Minibinder design against a DUF4291 domain-containing protein

The target is a DUF4291 domain-containing protein from Actinomycetes.

Target sequence: MIPPRQIRARYDERTITVYQAYNRQIGEYAAAHGRFAPSYNRERMTWIKPSFLWMMYRSGWAAKADQECVLAIQITRAGFEWALAHSGLSHFDSAVHADRNEWAATRHRPVRVQWDPERSLTMQRLPHRSLQMGLSREAVHRYVDEWIVGIEDVTDLAHRIHALLRDPGSCKAAESALPAERPYPLPEEIAATCGMRPPKADLGAGAASGDTWVDG

Starting binder: MTYKEKLVIHLKKIYYLSDQHDGSLIKKILENIDNYSDEEIRRAARKLRDAVNEYLQMYLDDFFAANQ

Predicted starting complex, target first:
């Protein structure tokens, strides 16, 4: 059975790729310099996600206003895992939290985790969910100043794959052009913190453990 | 408080949580809201709801339920 919450990403020994979409002014500067400009807004939540197809769903294949430039951003795995270890779920989840007070106590953390439906190549909902991370305060500063290793503009790739999907005879070519994403391993305590697994001690917890909502 | 005043407070709150796309849409409403009639404000809020990320849709739905 595919786990309902699984991080799938392109990664190697040291780095993991996450995606963001911006207007061309922000995106092209970042790709050209390998970092965001000093004027980057650190006072608003910074959303990053490891799923390319979720980013394509969100940005309309880089066609939406202020999402015309899609960036593939390589960050350190240590930074990625630090962010998840300092996270709280956007919503109460009885499979993760003992009660709403436990969930509320996580709201002070600098990283927010949201599990949204993963998308297929044709943008249909898949039965498993994809990770989206909202960075704030110290997490934004560390992301911008410490974690970023490289930035690639993947807008042309997005447009090329989208164009291939217009032709049924090109579906295999479109599929082959996708970034190779695979399950990302996490230490057990971090996986629990970001809601990937119910606690083992939660066996037989009754009706509240049935909050395995997959639609968002 | 009027519907308009409540909406302004709510939109400023969720602006913090928005990415650039949604943030630009929210900001456009906030910048023009004094030029909207009451009906135009309600229409703009519902169009915004349909355009934003699913995460923000929930916040707007809560607002609509509380401010019928």
């Amino acid at each position: 059975m595919i786990p309902p919450r699984q991080i799938r990403a392109r990664y190697d020994e040291r780095t993991i790729t996450v995606y963001q979409a911006y207007n061309r002014q922000i995106g092209e500067y970042a790709a050209a310099h390998g970092r965001f400009a000093p004027s980057y807004n650190r006072e608003r939540m910074t959303w990053i996600k490891p799923s390319f197809l979720w980013m394509m769903y969100r940005s309309g294949w880089a066609a939406k206003a202020d999402q015309e430039c899609v960036l593939a951003i390589q960050i350190t795995r240590a930074g990625f895992e630090w962010a998840l270890a300092h996270s709280g779920l956007s919503h109460f989840d009885s499979a993760v939290h003992a009660d709403r007070n436990e969930w509320a106590a996580t709201r002070h953390r600098p990283v927010r985790v949201q599990w949204d439906p993963e998308r297929s190549l044709t943008m249909q909902r898949l039965p498993h969910r994809s990770l989206q991370m909202g960075l704030s305060r110290e997490a934004v500063h560390r992301y911008v100043d410490e974690w970023i290793v490289g930035i690639e503009d993947v807008t042309d790739l997005a447009h090329r794959i989208h164009a291939l999907l217009r032709d049924p005879g090109s579906c295999k070519a479109a599929e082959s052009a996708l970034p190779a994403e695979r399950p990302y391993p996490l230490p057990e305590e971090i996986a629990a913190t970001c809601g990937m697994r119910p606690p083992k001690a939660d066996l037989g917890a009754g009706a509240a453990s049935g909050d395995t909502w997959v639609d968002g | 408080m009027t519907y308009k005043e409540k909406l302004v407070i709510h939109l400023k709150k969720i602006y913090y949580l928005s990415d650039q796309h949604d943030g630009s849409l929210i900001k456009k409403i906030l910048e023009n809201i004094d030029n909207y009639s009451d009906e135009e404000i309600r229409r703009a809020a519902r169009k915004l709801r349909d355009a934003v990320n699913e995460y923000l849709q929930m916040y707007l739905d809560d607002f609509f339920a509380a401010n019928q």

All structures and effects described here are computed rather than measured, and real binding may differ.

Mutant 1. Swapping S18V and E54L into the starting binder makes predicted binding much weaker. The backbone of loop residue S18 had hydrogen-bonded to target R44, while E54, in the fourth helix, had a hydrogen bond to target Y57 and a salt bridge to R119. Leucine can form neither of those side-chain bonds, but the mutant cannot be placed reliably, and either swap could be responsible.

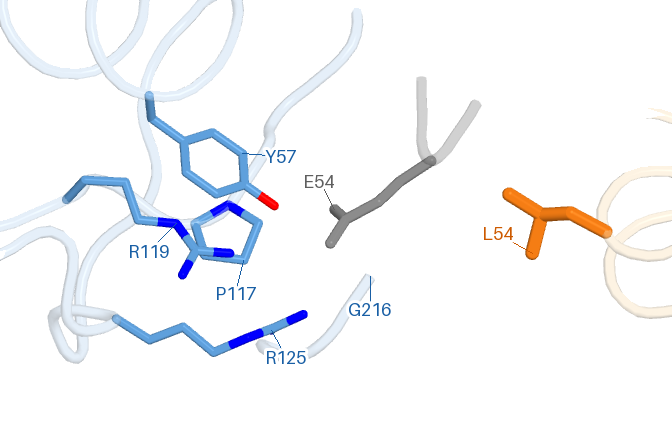
E54L laid onto the earlier design's pose near target Y57, R119 and R125, with the old side chain gray, the new one orange and target residues blue. Throughout, dashed lines are the polar contacts of just the one model drawn; the description keeps to bonds found in a majority of the models.

Mutant 2. N53Q leaves predicted binding about the same. Loop residue N53 rested against target R58, whereas the longer glutamine finds no lasting partner. The binder shifts, and its E54 gains a salt bridge to R58 as its D22 loses one, so gains and losses may cancel. The starting design is kept.

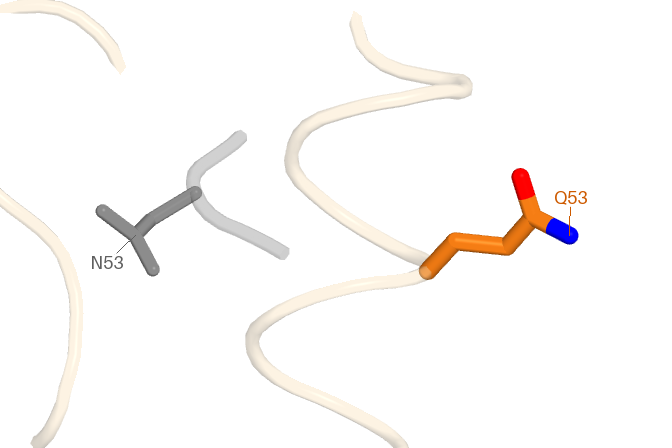
N53Q with the old binder laid onto the new pose and no target residue close enough to draw.

Mutant 3. With Y15R and Q20Y, predicted binding is far weaker. Y15, in the first helix, lay against target R44, and Q20, in the second, met target Y22, N23 and D66. Arginine beside R44 could be repelled, and tyrosine could crowd the glutamine's site, but no dependable pose emerges to support either idea.

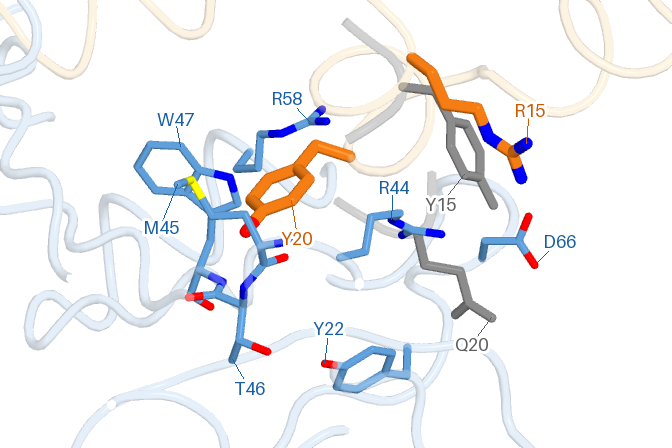
Q20Y and Y15R laid onto the earlier design's pose near target Y22, R44, M45 and D66.

Mutant 4. Q20A makes little difference to predicted binding, and is not kept. Alanine still touches target Y22 but gives up the contacts with N23 and D66, including the hydrogen bond to the N23 backbone. The glutamine's polar contacts therefore seem dispensable in this design.

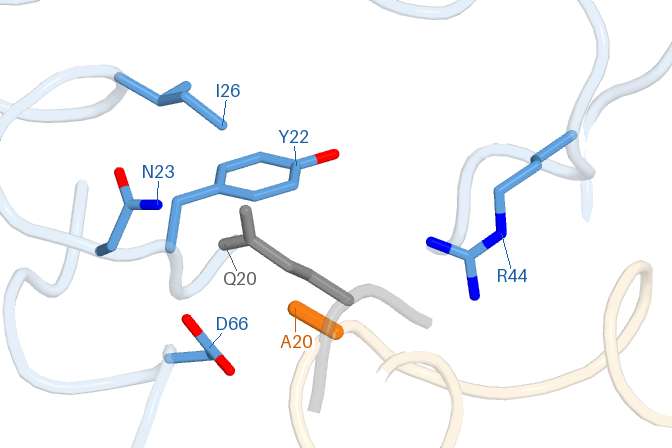
Q20A with target Y22, N23, I26, R44 and D66.

Mutant 5. The pair Q20F and S24F gives weaker predicted binding. F20 covers the glutamine's old partners and also reaches target I26, but cannot hydrogen-bond to N23. Further along the second helix, F24 leans on target D66, which serine had hydrogen-bonded. A nonpolar ring is a poor partner for a carboxylate, which may explain the loss, though the swaps are not separated.

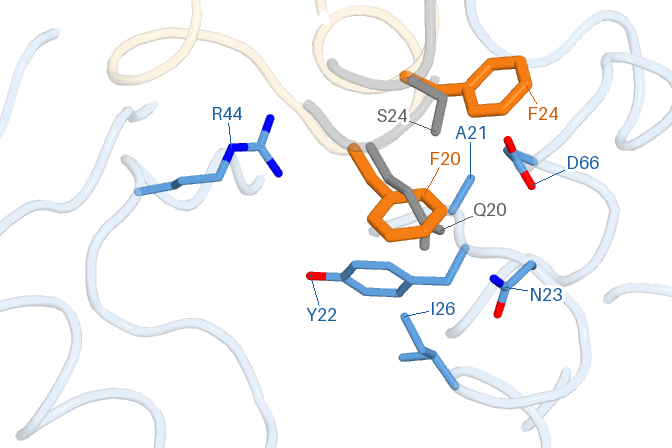
Q20F and S24F with target Y22, N23, I26 and D66.

Mutant 6. Predicted binding is stronger with V8I and Y16K, both in the first helix, and this becomes the best design so far. Position 8 stays clear of the target before and after. K16 keeps the backbone-to-backbone hydrogen bond with target M45 but loses the tyrosine's packing against E43, R44 and M45. Elsewhere, binder N53 leaves target R58 and hydrogen-bonds to Q132. These contacts do not clearly explain the gain or show which swap brings it.

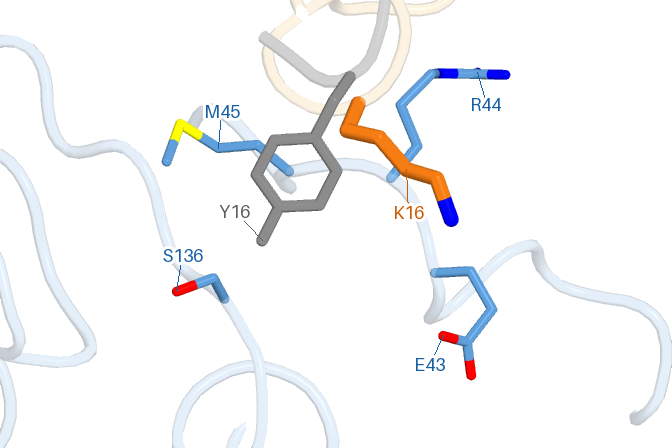
Y16K with target E43, R44, M45 and S136.

Mutant 7. V52I with Y55L leaves predicted binding much weaker than for mutant 6. Loop residue V52 only grazed target R58, but Y55, in the fourth helix, lay across target W47, S90, R112 and Q114. Neither replacement holds on to the target. Losing the broad aromatic ring is a plausible cost, although V52I could matter too.

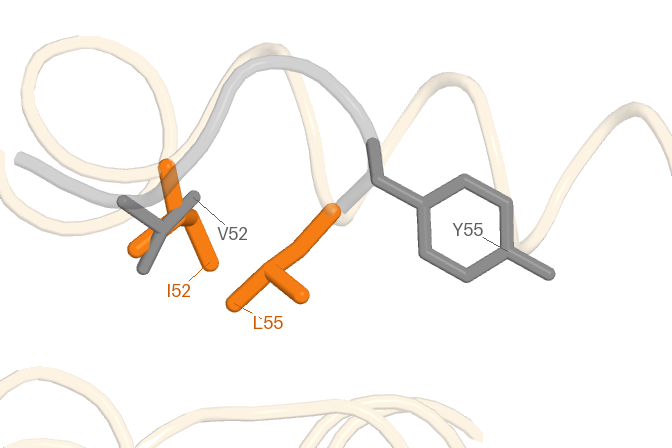
Y55L and V52I with the old binder laid onto the new pose and no target residue close enough to draw.

Mutant 8. Combining L17V and S24E makes predicted binding far weaker. V17, at the end of the first helix, keeps the leucine's contact with target M45 and its backbone hydrogen bond to W47. E24 replaces the serine's hydrogen bond to target D66 with an acid against an acid, and nearby binder Q20 lets go of N23 and D66. Charge repulsion would fit, but a cost from valine cannot be excluded.

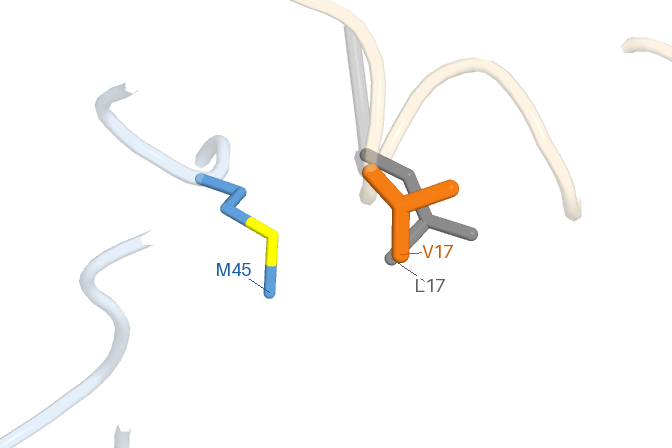
L17V with target M45.

Mutant 9. V52I alone is enough to make predicted binding much weaker. The faint contact with target R58 disappears, as does the hydrogen bond from neighboring binder N53 to target Q132. The extra bulk may disturb the loop that positions residue 53. This also means that the loss in mutant 7 cannot be assigned to Y55L.

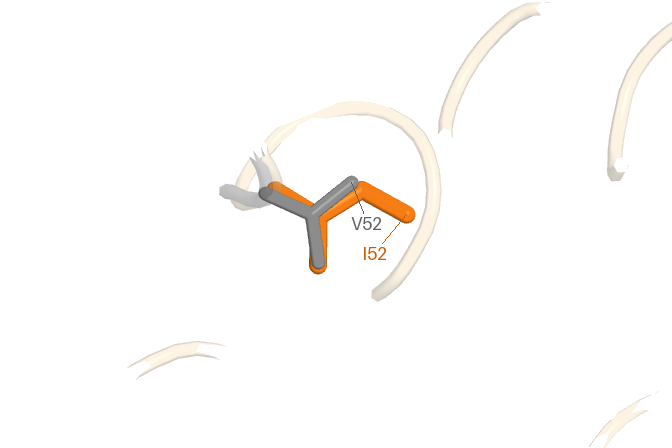
V52I, with no target residue close enough to draw.

Mutant 10. N53Q, this time made on mutant 6, gives stronger predicted binding and is carried forward. Glutamine keeps the asparagine's hydrogen bond to target Q132 and also settles against W47, probably thanks to its extra methylene. The same swap was neutral in mutant 2, where position 53 had no bond to Q132, so its value appears to depend on how the loop already sits.

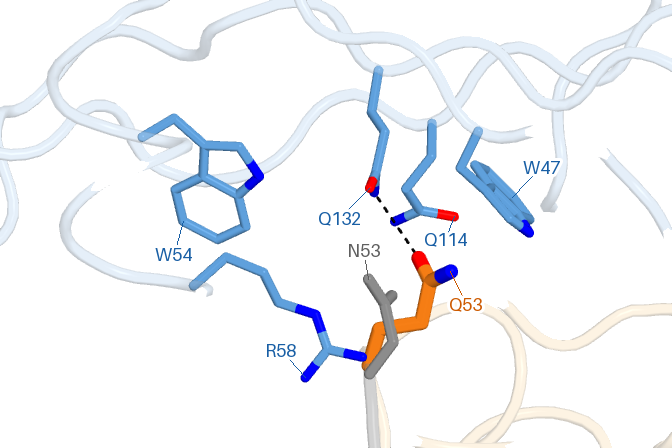
N53Q with target W47, W54, R58, Q114 and Q132.

Mutant 11. Adding E54P and Y59L makes predicted binding stronger again, and both join the best design so far. Binder E54 sat close to the like charge of target D116. Proline removes that charge, fits against target W54 and D116, and may steady the start of the fourth helix. Binder Q53 now meets target R58, and binder M58 meets S90. Position 59 has no lasting target contact either way, so proline looks the likelier cause, though the pair is tested together.

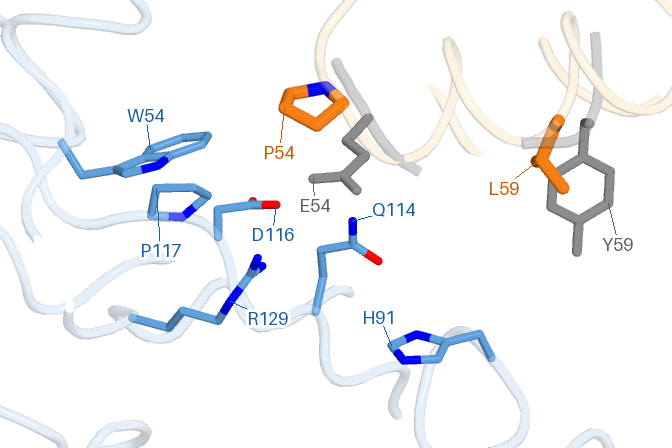
E54P and Y59L with target W54, H91, Q114 and D116.

Mutant 12. Relative to mutant 11, predicted binding is far weaker with D22V. This aspartate in the binder's second helix formed a salt bridge with target R58, which valine cannot make. The mutant has no trustworthy placement on the target, suggesting that the charge pair helps anchor the current pose.

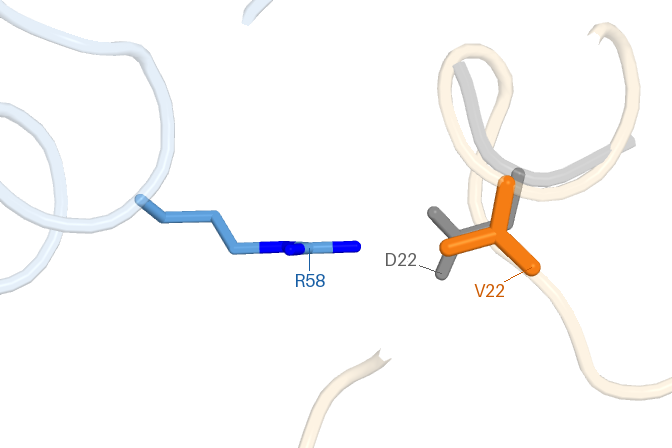
D22V with target R58.

Mutant 13. S24Y and Q53H together give much weaker predicted binding. Y24 only brushes target D66, which serine had hydrogen-bonded. H53 lies against target W47, W54 and Q132, but lacks the glutamine's hydrogen bond to Q132 and its contact with R58. Each swap trades a hydrogen bond for a ring, and either could account for the drop.

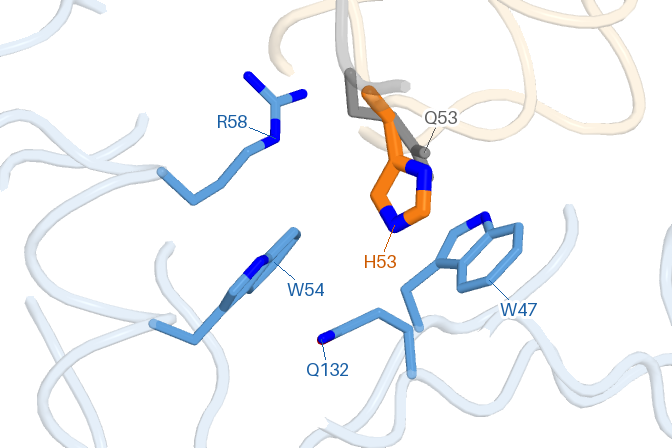
Q53H with target W47, W54, R58 and Q132.

Mutant 14. Predicted binding becomes much weaker with P54A. Where proline fitted against target W54 and D116, alanine just skims Q114 and D116, and binder Q53 loses touch with target R58. Alanine is also uncharged, so proline evidently offers more than relief from repulsion, probably through its ring's shape and backbone rigidity.

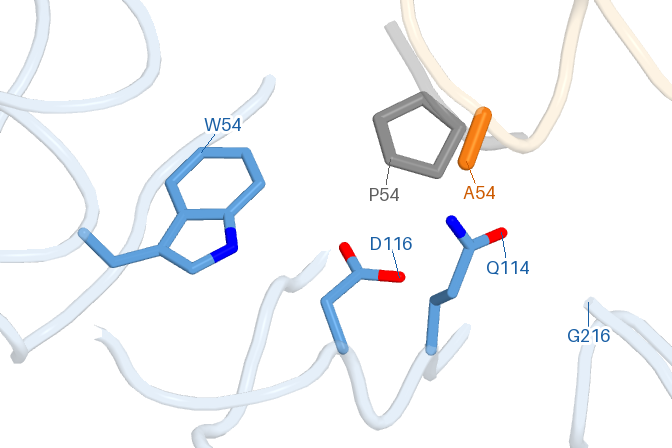
P54A with target W54, Q114, D116 and G216.

Mutant 15. For Q53R, predicted binding is far weaker. Arginine leaves target R58 and Q132 to lie along Q114 and form a salt bridge with D116. The binder shifts, breaking the backbone hydrogen bond from its L17 to target W47 and the salt bridge from its D19 to R58. The new charge pair seems to come at the expense of the wider interface.

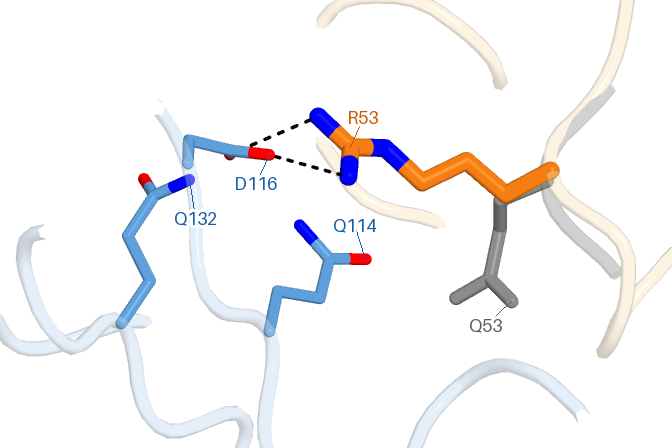
Q53R with the old binder laid onto the new pose, near target Q114, D116 and Q132.

Mutant 16. D19S results in weaker predicted binding. D19, in the loop between the first two helices, formed a salt bridge with target R58, while serine makes only glancing contact with R44 and W47. A new backbone hydrogen bond from binder A51 to R58 apparently does not make up for the missing charge.

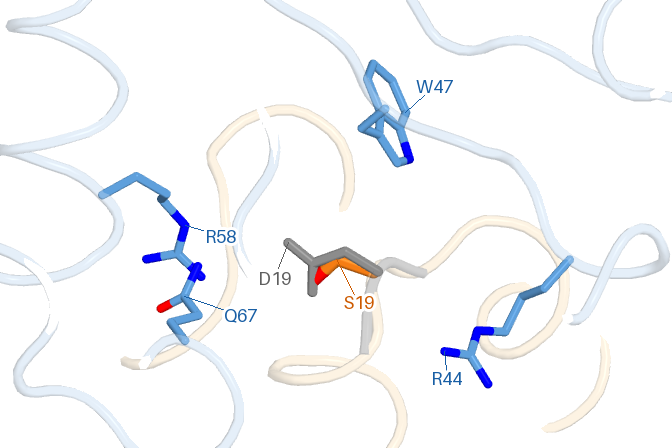
D19S with target R44, W47, R58 and Q67.

Mutant 17. With Q53Y, predicted binding is much weaker. Tyrosine spreads across target W47, W54, R58 and Q132, but the glutamine's hydrogen bond to Q132 is gone. As with histidine and arginine here, the loss suggests that a well-placed amide is worth more than a larger side chain.

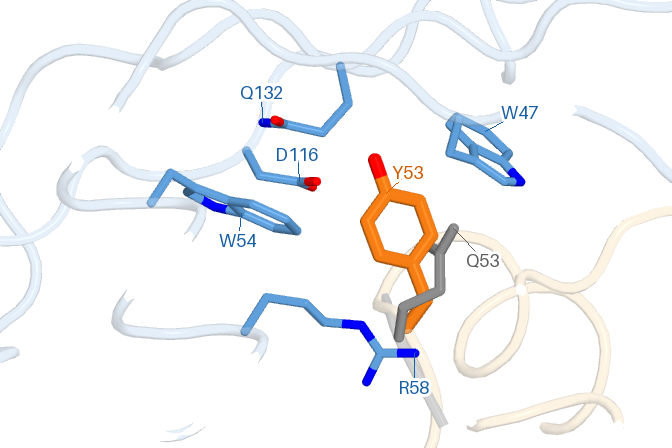
Q53Y with target W47, W54, R58, D116 and Q132.

Mutant 18. Y55N makes predicted binding far weaker. The tyrosine covered target W47, S90, R112 and Q114, and the mutant can no longer be positioned with any certainty. Asparagine is probably too small and polar to replace the ring. Unlike mutant 7, this isolates position 55 as important.

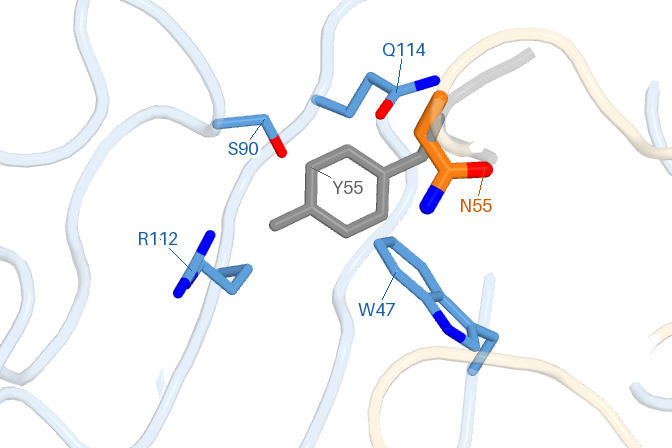
Y55N with target W47, S90, R112 and Q114.

The best design overall is mutant 11, which carries V8I, Y16K, N53Q, E54P and Y59L. Its predicted binding is much stronger than the starting binder's, and its interface is modelled with confidence.

Final binder: MTYKEKLIIHLKKIYKLSDQHDGSLIKKILENIDNYSDEEIRRAARKLRDAVQPYLQMLLDDFFAANQ

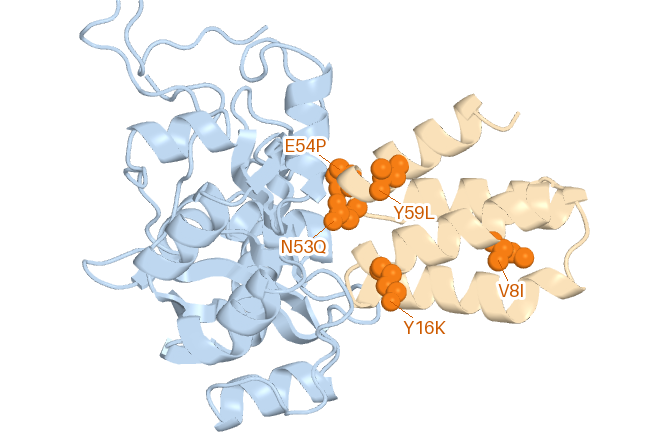
The final complex, with the target pale blue, the binder pale orange and side chains that differ from the start as orange spheres.

For this target, the predictions favor a binder that offers aspartates at positions 19 and 22 to target R58, and a compact 52–55 segment fitted to the surface around target W47 and W54. In that segment they favor valine over isoleucine at 52, glutamine at 53 to hydrogen-bond with target Q132, proline at 54 against target W54 and D116, and tyrosine at 55 across target W47, S90, R112 and Q114. Binder residues 16–18 hold target R44, M45 and W47 through backbone hydrogen bonds, and position 16 needs no aromatic ring. A small hydrogen-bonding residue at 24 appears to suit target D66, though every replacement came with a second swap. Position 20 tolerates alanine in the starting design.

The predictions argue against removing either aspartate, shrinking residue 54 or 55, or putting a ring or a positive charge at 53. More tentatively, they disfavor rings at 20 and 24, and acids facing target D66 or D116. Extra contacts do not appear to help when they displace the hydrogen bonds and salt bridges that set the pose.